Student: What surface of the target does this binder cover?

Tutor: An exposed strand edge and the helices and loops around it, on a zinc finger ZPR1-type domain-containing protein from Sulfolobaceae. Every structure, gain, loss and neutral effect we discuss is computed, not measured.

Student: The target sequence is: MSEPKLLYEGKHICPVCHKETLVIKEYVYEAPKVGKLELSVWECENCGFRVRDVKPFETLTPIKLEYKIETENDLNTIVYRSAFASLIIPELGVEITAGSAYQGIITTVEGILEIIIDQINECNEKTCKDIFEAKEGKKPFTLIIEDPSGLSFIQSEKVVIKKLDNSTQP

The starting minibinder, 69 residues long, is: QSKEEIYKEAAFMLKEAKDELKRAKEKSKSEKIPMSDGSTLIIEEPGNELIQALYWLIRKLEELMEALQ

Co-folded model of the target and the binder:
Amino acid sequence: MSEPKLLYEGKHICPVCHKETLVIKEYVYEAPKVGKLELSVWECENCGFRVRDVKPFETLTPIKLEYKIETENDLNTIVYRSAFASLIIPELGVEITAGSAYQGIITTVEGILEIIIDQINECNEKTCKDIFEAKEGKKPFTLIIEDPSGLSFIQSEKVVIKKLDNSTQP
Amino acid sequence: QSKEEIYKEAAFMLKEAKDELKRAKEKSKSEKIPMSDGSTLIIEEPGNELIQALYWLIRKLEELMEALQ
């Protein structure tokens, strides 16, 4: 019987304890009758945070993820933005484009806002009011990920997953 | 009005909305900040309601077209 084949193993910053001890392993497994599956196994060696995800390997089709942040709890949702993906928050007027990125980002929705705050010079509650209100759960917003690789995910049952059409199609 | 006619109208409006979004982003002032992972953070000028409205319109048109299929 086939064994899962390891495609990637690396250490990342853990979204829970903030130490660079999160081990991410990605495997491909050929399951009888189902086809190729991608298995993602995350485990933090410091705090024990774990995620396991399984999806069809053919999800390397371009995807669009849409996730609406409506409550404080939504800020804790885990997000993986692959190195190929753009991330857009229209209500806040921000976008992160892949450019020449080498590696994805694994964090929470709140962590994305913290990354943005950290990049903006002198960003505080007065100069970045909308972003800080969003971080505090006082302003709803929409997180959009456009990923030509299909590797990104948002770990929530309410995420909307659409096919991303990069061609001349609407 | 048939579903096919509504779909075609929505697709036309979607194309126009995407083109207008592209023009609006080209005209807007934005700050571009390179990040350590090679990605780029783009920050639009505060209060750019046109760009926000166009993203909203595009999402609604896409929802409509999906519902008609």
């Amino acid at each position: 019987m086939s064994e899962p084949k390891l495609l990637y193993e690396g250490k990342h910053i853990c979204p829970v304890c903030h130490k660079e001890t999160l081990v991410i392993k990605e495997y491909v497994y050929e399951a009888p009758k189902v086809g190729k599956l991608e298995l993602s196994v995350w485990e933090c060696e410091n705090c024990g945070f774990r995620v396991r995800d399984v999806k069809p390997f053919e999800t390397l089709t371009p995807i669009k993820l849409e996730y609406k942040i409506e409550t404080e709890n939504d800020l804790n949702t885990i997000v993986y933005r692959s190195a190929f993906a753009s991330l857009i928050i229209p209500e806040l007027g921000v976008e992160i484009t892949a450019g020449s990125a080498y590696q994805g980002i694994i964090t929470t929705v709140e962590g994305i806002l913290e990354i943005i705050i950290d990049q903006i010079n002198e960003c505080n509650e007065k100069t970045c009011k909308d972003i800080f209100e969003a971080k505090e759960g006082k302003k709803p917003f929409t997180l959009i990920i456009e990923d030509p690789s299909g590797l990104s995910f948002i770990q929530s049952e309410k995420v909307v997953i659409k096919k991303l059409d990069n061609s001349t199609q609407p | 009005q048939s579903k096919e006619e509504i779909y075609k109208e929505a697709a036309f409006m979607l194309k126009e909305a995407k083109d207008e979004l592209k023009r609006a982003k080209e005209k807007s002032k934005s700050e571009k900040i390179p990040m350590s992972d090679g990605s780029t953070l783009i920050i639009e000028e505060p209060g750019n309601e046109l760009i926000q409205a166009l993203y909203w319109l595009i999402r609604k048109l896409e929802e409509l077209m999906e519902a008609l299929q």

Residues are the binder's unless we call them the target's. The start has no reliable pose, so its contacts are unknown. Does p.Asp37Trp + p.Gly38Asn + p.Arg59Asn, spanning a loop, strand 2 and helix 2, affect binding?

Tutor: It seems to: predicted binding weakens. The variant cannot be placed reliably either, so contacts offer no explanation.

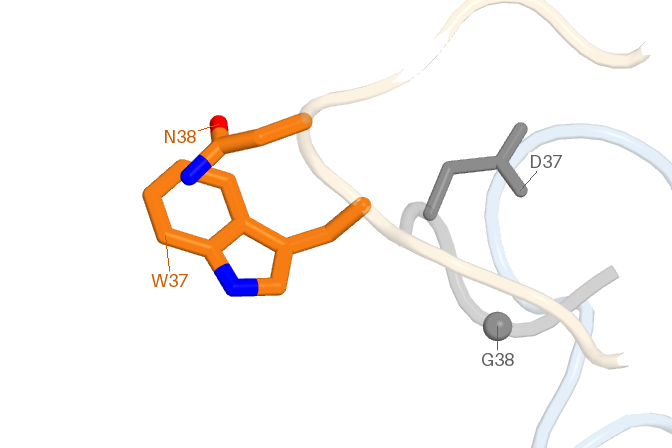
p.Asp37Trp + p.Gly38Asn, with the old binder laid onto the new pose; old side chains are gray, new ones orange and target residues blue, though none is close enough here. In every panel, a dashed line is a polar contact in that particular model; some don't hold up in repeat predictions, and the text doesn't count them.

Student: Up, down or flat: binding after p.Tyr55Lys, in helix 2?

Tutor: Down, by prediction. Trading an aromatic ring for a charge may remove useful packing surface, but neither pose is trustworthy.

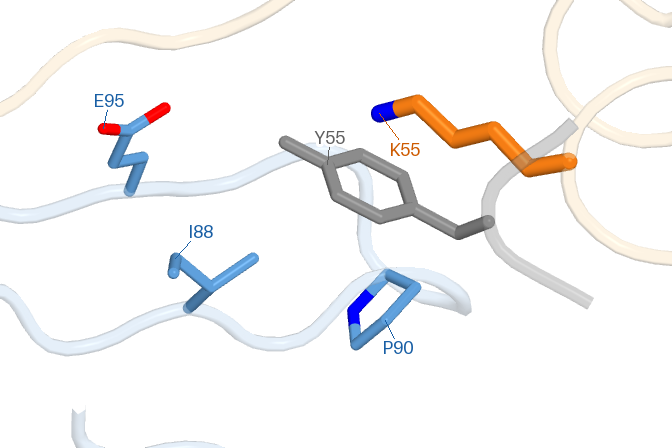
p.Tyr55Lys with target Ile88, Pro90 and Glu95.

Student: If p.Tyr55Phe + p.Glu62Leu + p.Met65Phe were made in that helix, would binding suffer?

Tutor: Yes, it is predicted to. The helix becomes more hydrophobic, yet the pose stays uncertain. The start remains our working design.

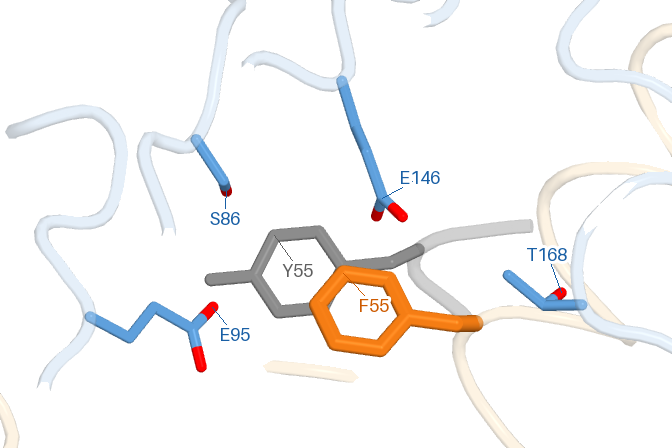
p.Tyr55Phe, with the old binder laid onto the new pose, near target Ser86, Glu95, Glu146 and Thr168.

Student: Would p.Arg59Met, also in helix 2, bind less well than the working design?

Tutor: No, it is predicted to bind better, and it is kept. A credible pose appears, with Met59 resting against target Glu66 and Thr142 and its backbone hydrogen-bonding to target Lys162. A flexible, uncharged chain probably fits beside that lysine better than arginine does.

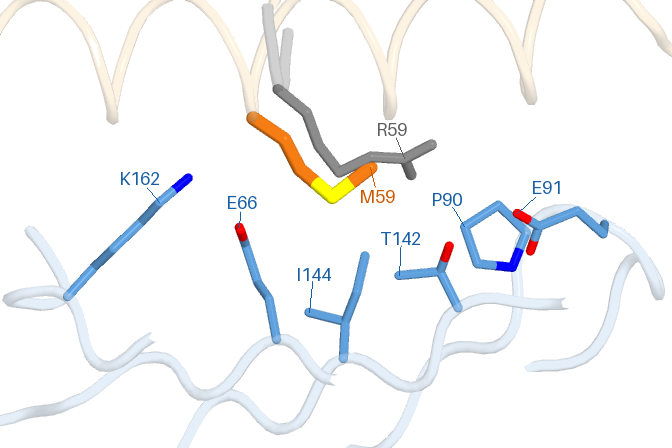
p.Arg59Met with target Glu66, Thr142, Ile144 and Lys162.

Student: Asp37 only grazes the target. In strand 2, Thr40 pairs backbones with target Thr97, and Leu41 lies against target Ile116 and Gln119. What does p.Asp37Lys + p.Thr40Leu + p.Leu41His do to affinity?

Tutor: It lowers predicted affinity sharply, and no reliable pose survives. Polar histidine may suit leucine's hydrophobic site poorly, but the three effects cannot be separated.

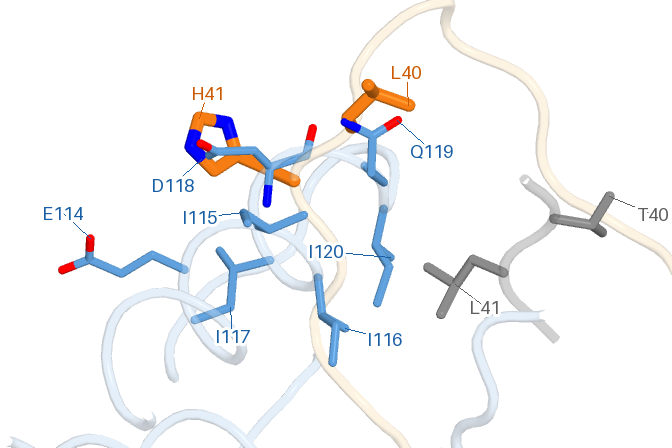
p.Thr40Leu + p.Leu41His, laid onto the earlier pose, near target Ile116, Gln119 and Ile120.

Student: Glu44, in strand 2, touches target Gly93 and pairs with its backbone. Would p.Glu44Tyr count as affinity-maturing?

Tutor: Yes, predicted affinity rises greatly, and the mutation is kept. Tyr44 retains the backbone pairing and hydrogen-bonds to target Glu95. That bond, the ring, or removing a negative charge near the glutamate could be responsible.

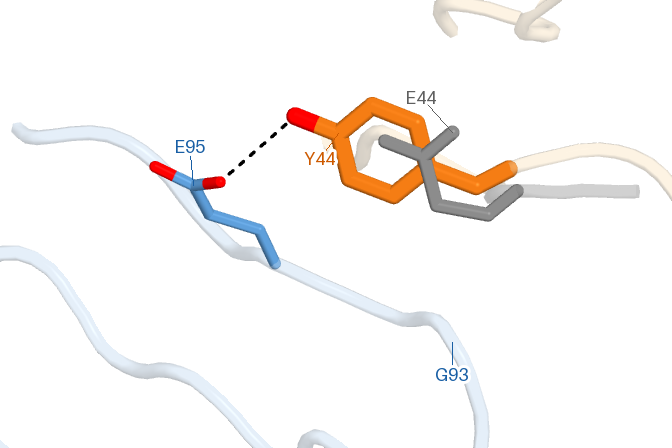
p.Glu44Tyr with target Gly93 and Glu95.

Student: Asp37 now forms a salt bridge with target Arg81 and a backbone bond with target Ala101. Does p.Asp37Gly affect binding?

Tutor: It seems to: modelled binding weakens. Gly37 makes backbone bonds with target Ser100 and Ala101, and Ser39 hydrogen-bonds to target Arg81, but these apparently fail to replace the salt bridge. Met59 also loses its bond to target Lys162.

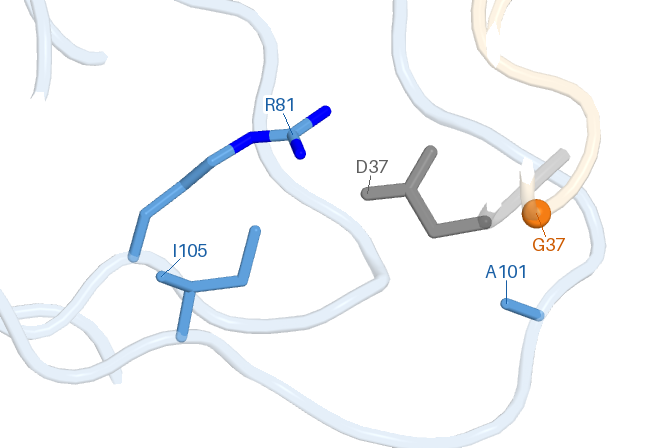
p.Asp37Gly with target Arg81, Ala101 and Ile105.

Student: Ser39, in strand 2, hardly reaches the target. In helix 2, Asn48 has no lasting contact and Glu63 sits near the like charge of target Glu66. Up, down or flat after p.Ser39Gln + p.Asn48Arg + p.Glu63Ser?

Tutor: Up, in the prediction, and all three are kept. Gln39 hydrogen-bonds to target Arg81 and meets target Ile96, Arg48 forms a salt bridge with target Asp130, and Ser63 removes a likely repulsion. Any could contribute. Meanwhile Asp37 loses its salt bridge.

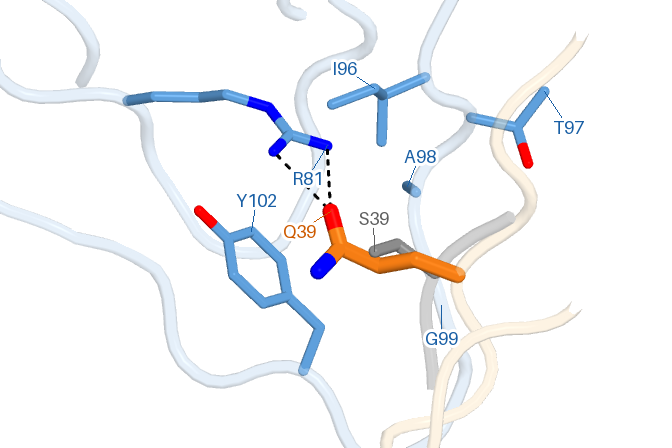
p.Ser39Gln with target Arg81, Ile96, Gly99 and Tyr102.

Student: Glu31, in strand 1, has no stable contact. Would binding suffer with p.Glu31Lys?

Tutor: No, it is expected to hold steady. Lys31 merely brushes target Asn124, probably too peripheral to matter. Glu31 stays.

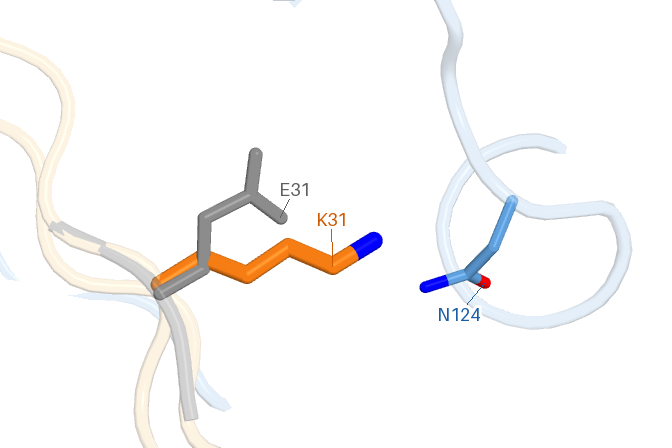
p.Glu31Lys with target Asn124.

Student: Asp37 now touches target Ala101 and Tyr102 and bonds with their backbones. Would p.Asp37Gly bind less well than this working design?

Tutor: No, about as well by prediction, and it is not adopted. Gly37 keeps those backbone bonds and adds one to target Ser100. The mutation that hurt earlier is probably harmless now because there is no salt bridge to lose, with Gln39 engaging target Arg81.

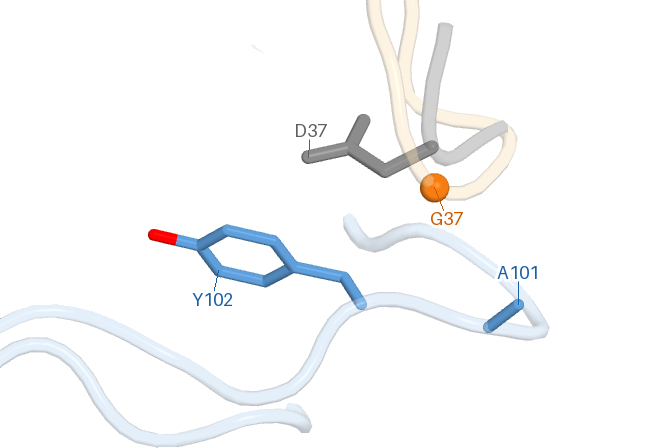
p.Asp37Gly with target Ala101 and Tyr102.

Student: Glu20 in helix 1 and Pro46 in a loop lack lasting contacts, while Gln52 in helix 2 leans on target Pro90 and Glu91. What does p.Glu20Ala + p.Asp37Gly + p.Pro46Ser + p.Gln52Leu do to affinity?

Tutor: It raises predicted affinity, and all four carry forward. Leu52 covers the same patch, Gly37 bonds with target Ser100 and Ala101, and Ala20 and Ser46 stay off the interface. Leucine plausibly suits the target proline's nonpolar ring, though its share is not isolated.

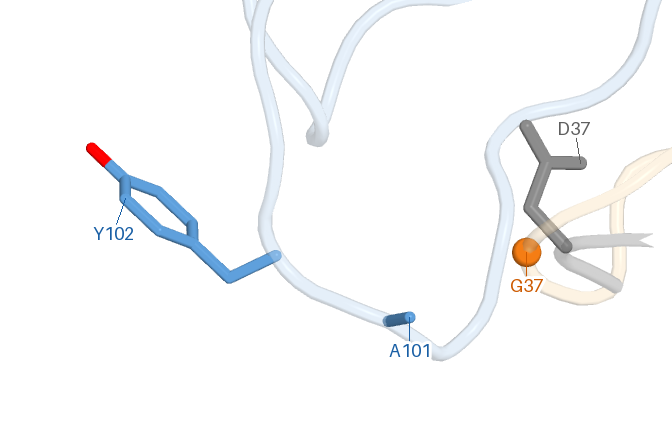
p.Asp37Gly, one of this step's mutations, with target Ala101 and Tyr102.

Student: In the strands, Ile33 and Ile43 touch target Ile120, and Ile43 also meets target Thr127. Tyr55 lies on target Ile88, Pro90 and Ile144. Would p.Ile33Leu + p.Ile43Val + p.Leu52Phe + p.Tyr55Arg be affinity-maturing?

Tutor: No, it erodes predicted affinity severely. The first three keep their partners. Arg55 gains a salt bridge with target Glu95 but loses target Ile144, and Tyr44 loses its hydrogen bond to that glutamate. A charge on this hydrophobic patch is a plausible cause, echoing p.Tyr55Lys, but the other mutations may contribute.

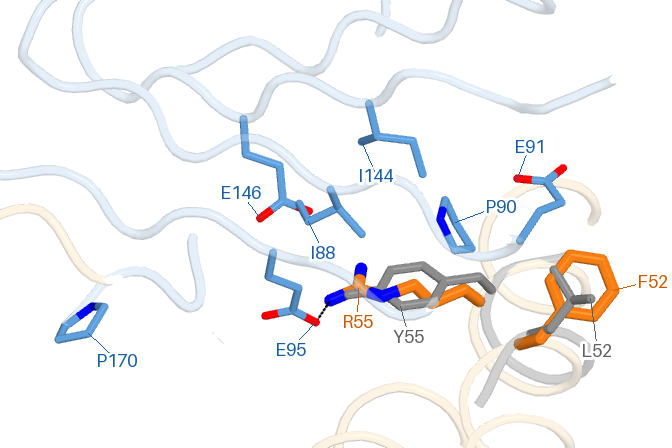
p.Leu52Phe + p.Tyr55Arg with target Ile88, Pro90, Glu91, Glu95 and Ile144.

Student: Lys22, in helix 1, has no regular partner, and Ile42, next to Ile43, pairs backbones with target Glu95. Does p.Lys22Ser + p.Ile42Thr + p.Ile43Trp affect binding?

Tutor: It seems to: predicted binding weakens greatly, and the pose becomes unreliable. Tryptophan may be too bulky for the space by target Ile120 and Thr127, although it is not tested alone.

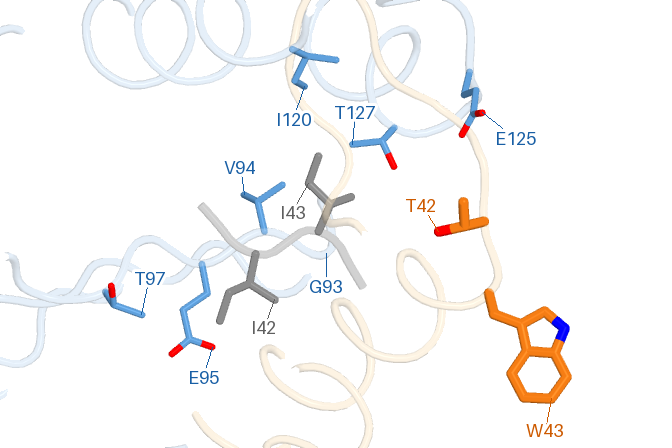
p.Ile42Thr + p.Ile43Trp, laid onto the earlier pose, near target Glu95, Ile120 and Thr127.

Student: Lys25, in helix 1, forms a salt bridge with target Glu95. Glu62 bridges target Lys64 and Lys162, and Ser63 skims the latter. Up, down or flat after p.Lys22Arg + p.Lys25Phe + p.Glu62Lys + p.Ser63Pro?

Tutor: Far down, by prediction, with no dependable pose. Lost salt bridges, a lysine facing lysines and a proline disrupting helix 2 are all possible causes.

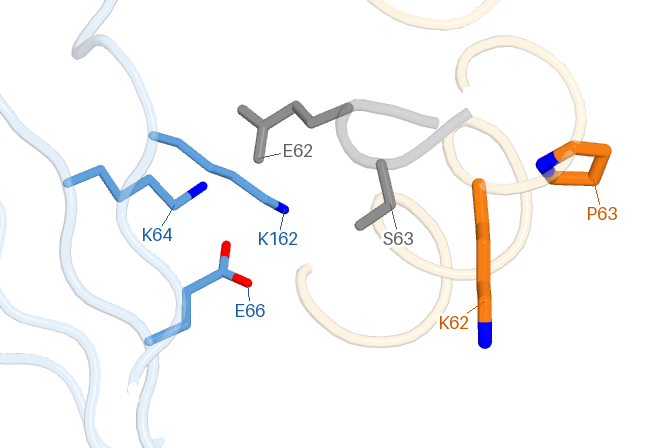
p.Glu62Lys + p.Ser63Pro, laid onto the earlier pose, near target Lys64, Glu66 and Lys162.

Student: Glu62 also sits near the like charge of target Glu66. If p.Glu62Tyr alone were made, would binding suffer?

Tutor: Yes, modelled binding suffers. Tyr62 still touches target Lys162, but both salt bridges vanish. They apparently outweigh the repulsion, and a new bridge from the binder's own Glu66 to target Lys162 does not make up the loss.

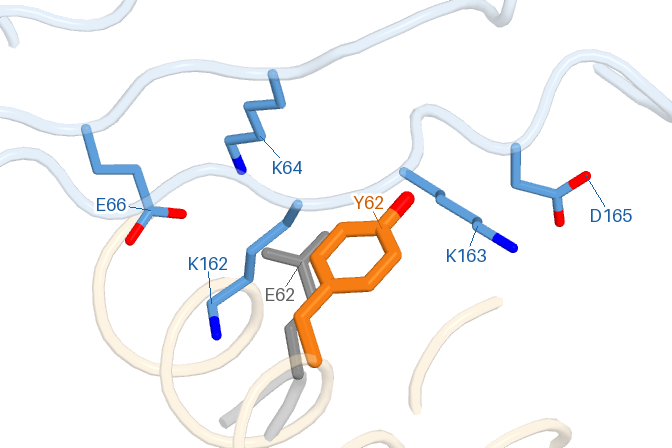
p.Glu62Tyr with target Lys64, Glu66 and Lys162.

Student: Ile33 rests on target Ile120. Would p.Ile33Leu alone bind less well than the working design?

Tutor: No, about as well in the model, so Ile33 stays. Leucine makes the same contact, suggesting that the earlier severe loss involving this mutation depends on its companions.

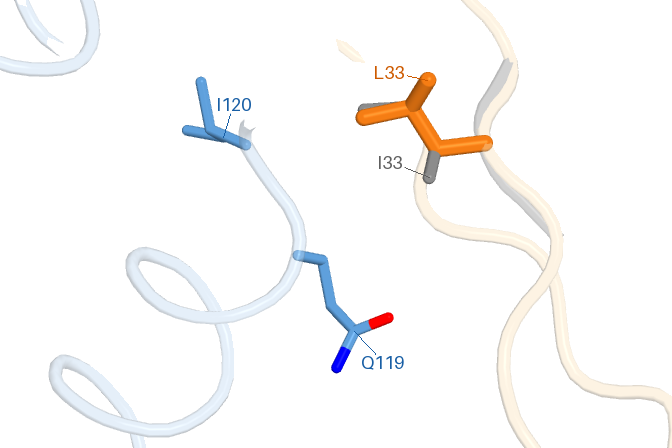
p.Ile33Leu with target Gln119 and Ile120.

Student: Tyr44 hydrogen-bonds to target Glu95. What does p.Tyr44Phe do to affinity?

Tutor: It leaves predicted affinity about unchanged, and Tyr44 stays. Phe44 loses that bond but still pairs with target Gly93. Tyrosine's large gain therefore probably comes from its ring or from removing glutamate, rather than from its hydroxyl.

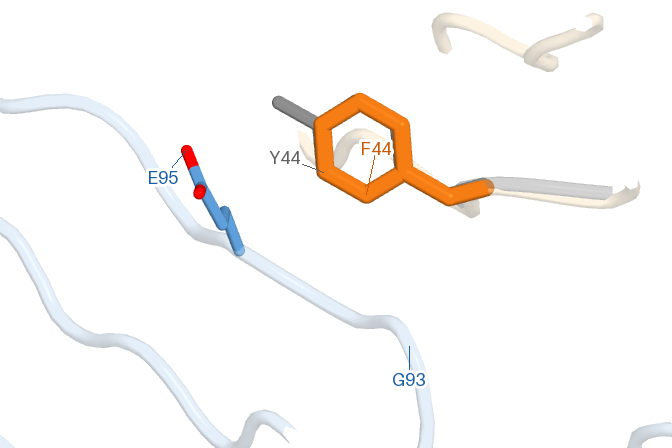
p.Tyr44Phe with target Gly93 and Glu95.

Student: Glu26, in helix 1, makes no persistent contact. Would p.Glu26Ala be affinity-maturing?

Tutor: No, computed affinity stays flat, presumably because alanine does not engage the target either. It is not kept.

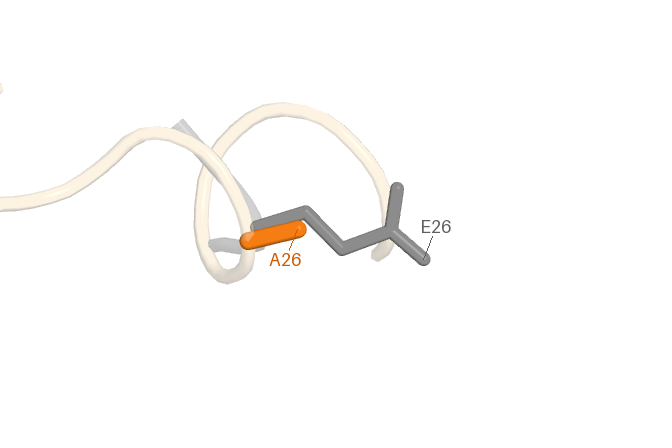
p.Glu26Ala, with no target residue close enough to draw.

Student: Gly37 bonds with target Ser100 and Ala101, Gln39 engages target Arg81, and Leu52 covers target Pro90 and Glu91. Glu45, in a loop, lies near target Glu125. Does p.Gly37Asp + p.Gln39Ser + p.Glu45Leu + p.Leu52Glu affect binding?

Tutor: It seems to: predicted binding weakens. Asp37 regains its bridge to target Arg81, but Ser39 scarcely makes contact, Leu45 finds no partner, and Glu52 brings a like charge beside target Glu91. That repulsion and the lost glutamine contacts may outweigh the bridge.

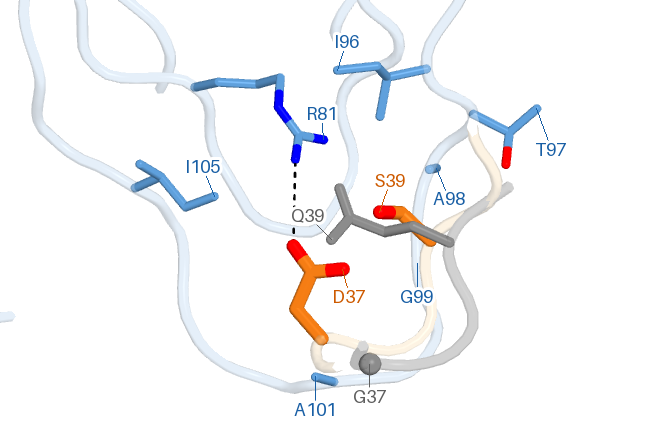
p.Gly37Asp + p.Gln39Ser with target Arg81, Ile96 and Ala101.

Student: Which design is best overall?

Tutor: The one carrying p.Glu20Ala + p.Asp37Gly + p.Ser39Gln + p.Glu44Tyr + p.Pro46Ser + p.Asn48Arg + p.Gln52Leu + p.Arg59Met + p.Glu63Ser. It has a confidently modelled interface and is predicted to bind far better than the start.

Its sequence is: QSKEEIYKEAAFMLKEAKDALKRAKEKSKSEKIPMSGGQTLIIYESGRELILALYWLIMKLESLMEALQ

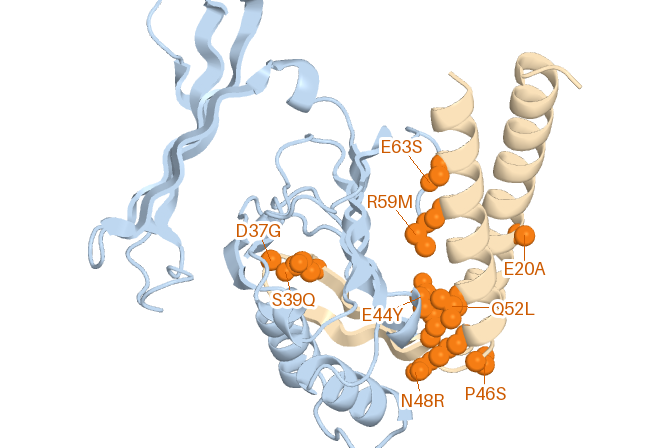
The final complex, with the target pale blue, the binder pale orange and side chains that differ from the start as orange spheres.

Student: So what does this target want from a binder?

Tutor: The predictions favor a strand paired along its edge, with the backbones of binder positions 40, 42 and 44 bonded to target Thr97, Glu95 and Gly93. At 44 they prefer tyrosine or phenylalanine to glutamate. Aliphatic side chains at 33, 41 and 43 cover target Ile116 and Ile120. On helix 2, they favor Leu52 and Tyr55 over the hydrophobic patch around target Pro90, and methionine at 59.

Around that core they favor complementary polar groups, most clearly Glu62 facing target Lys64 and Lys162. Gln39 by target Arg81, Arg48 by target Asp130 and Lys25 by target Glu95 fit the pattern, though none is tested alone. They argue against a positive charge at 55 or losing the acid at 62. Less certainly, since these come only in combinations, they disfavor histidine at 41, a bulky ring at 43, an acid at 52 and proline at 63.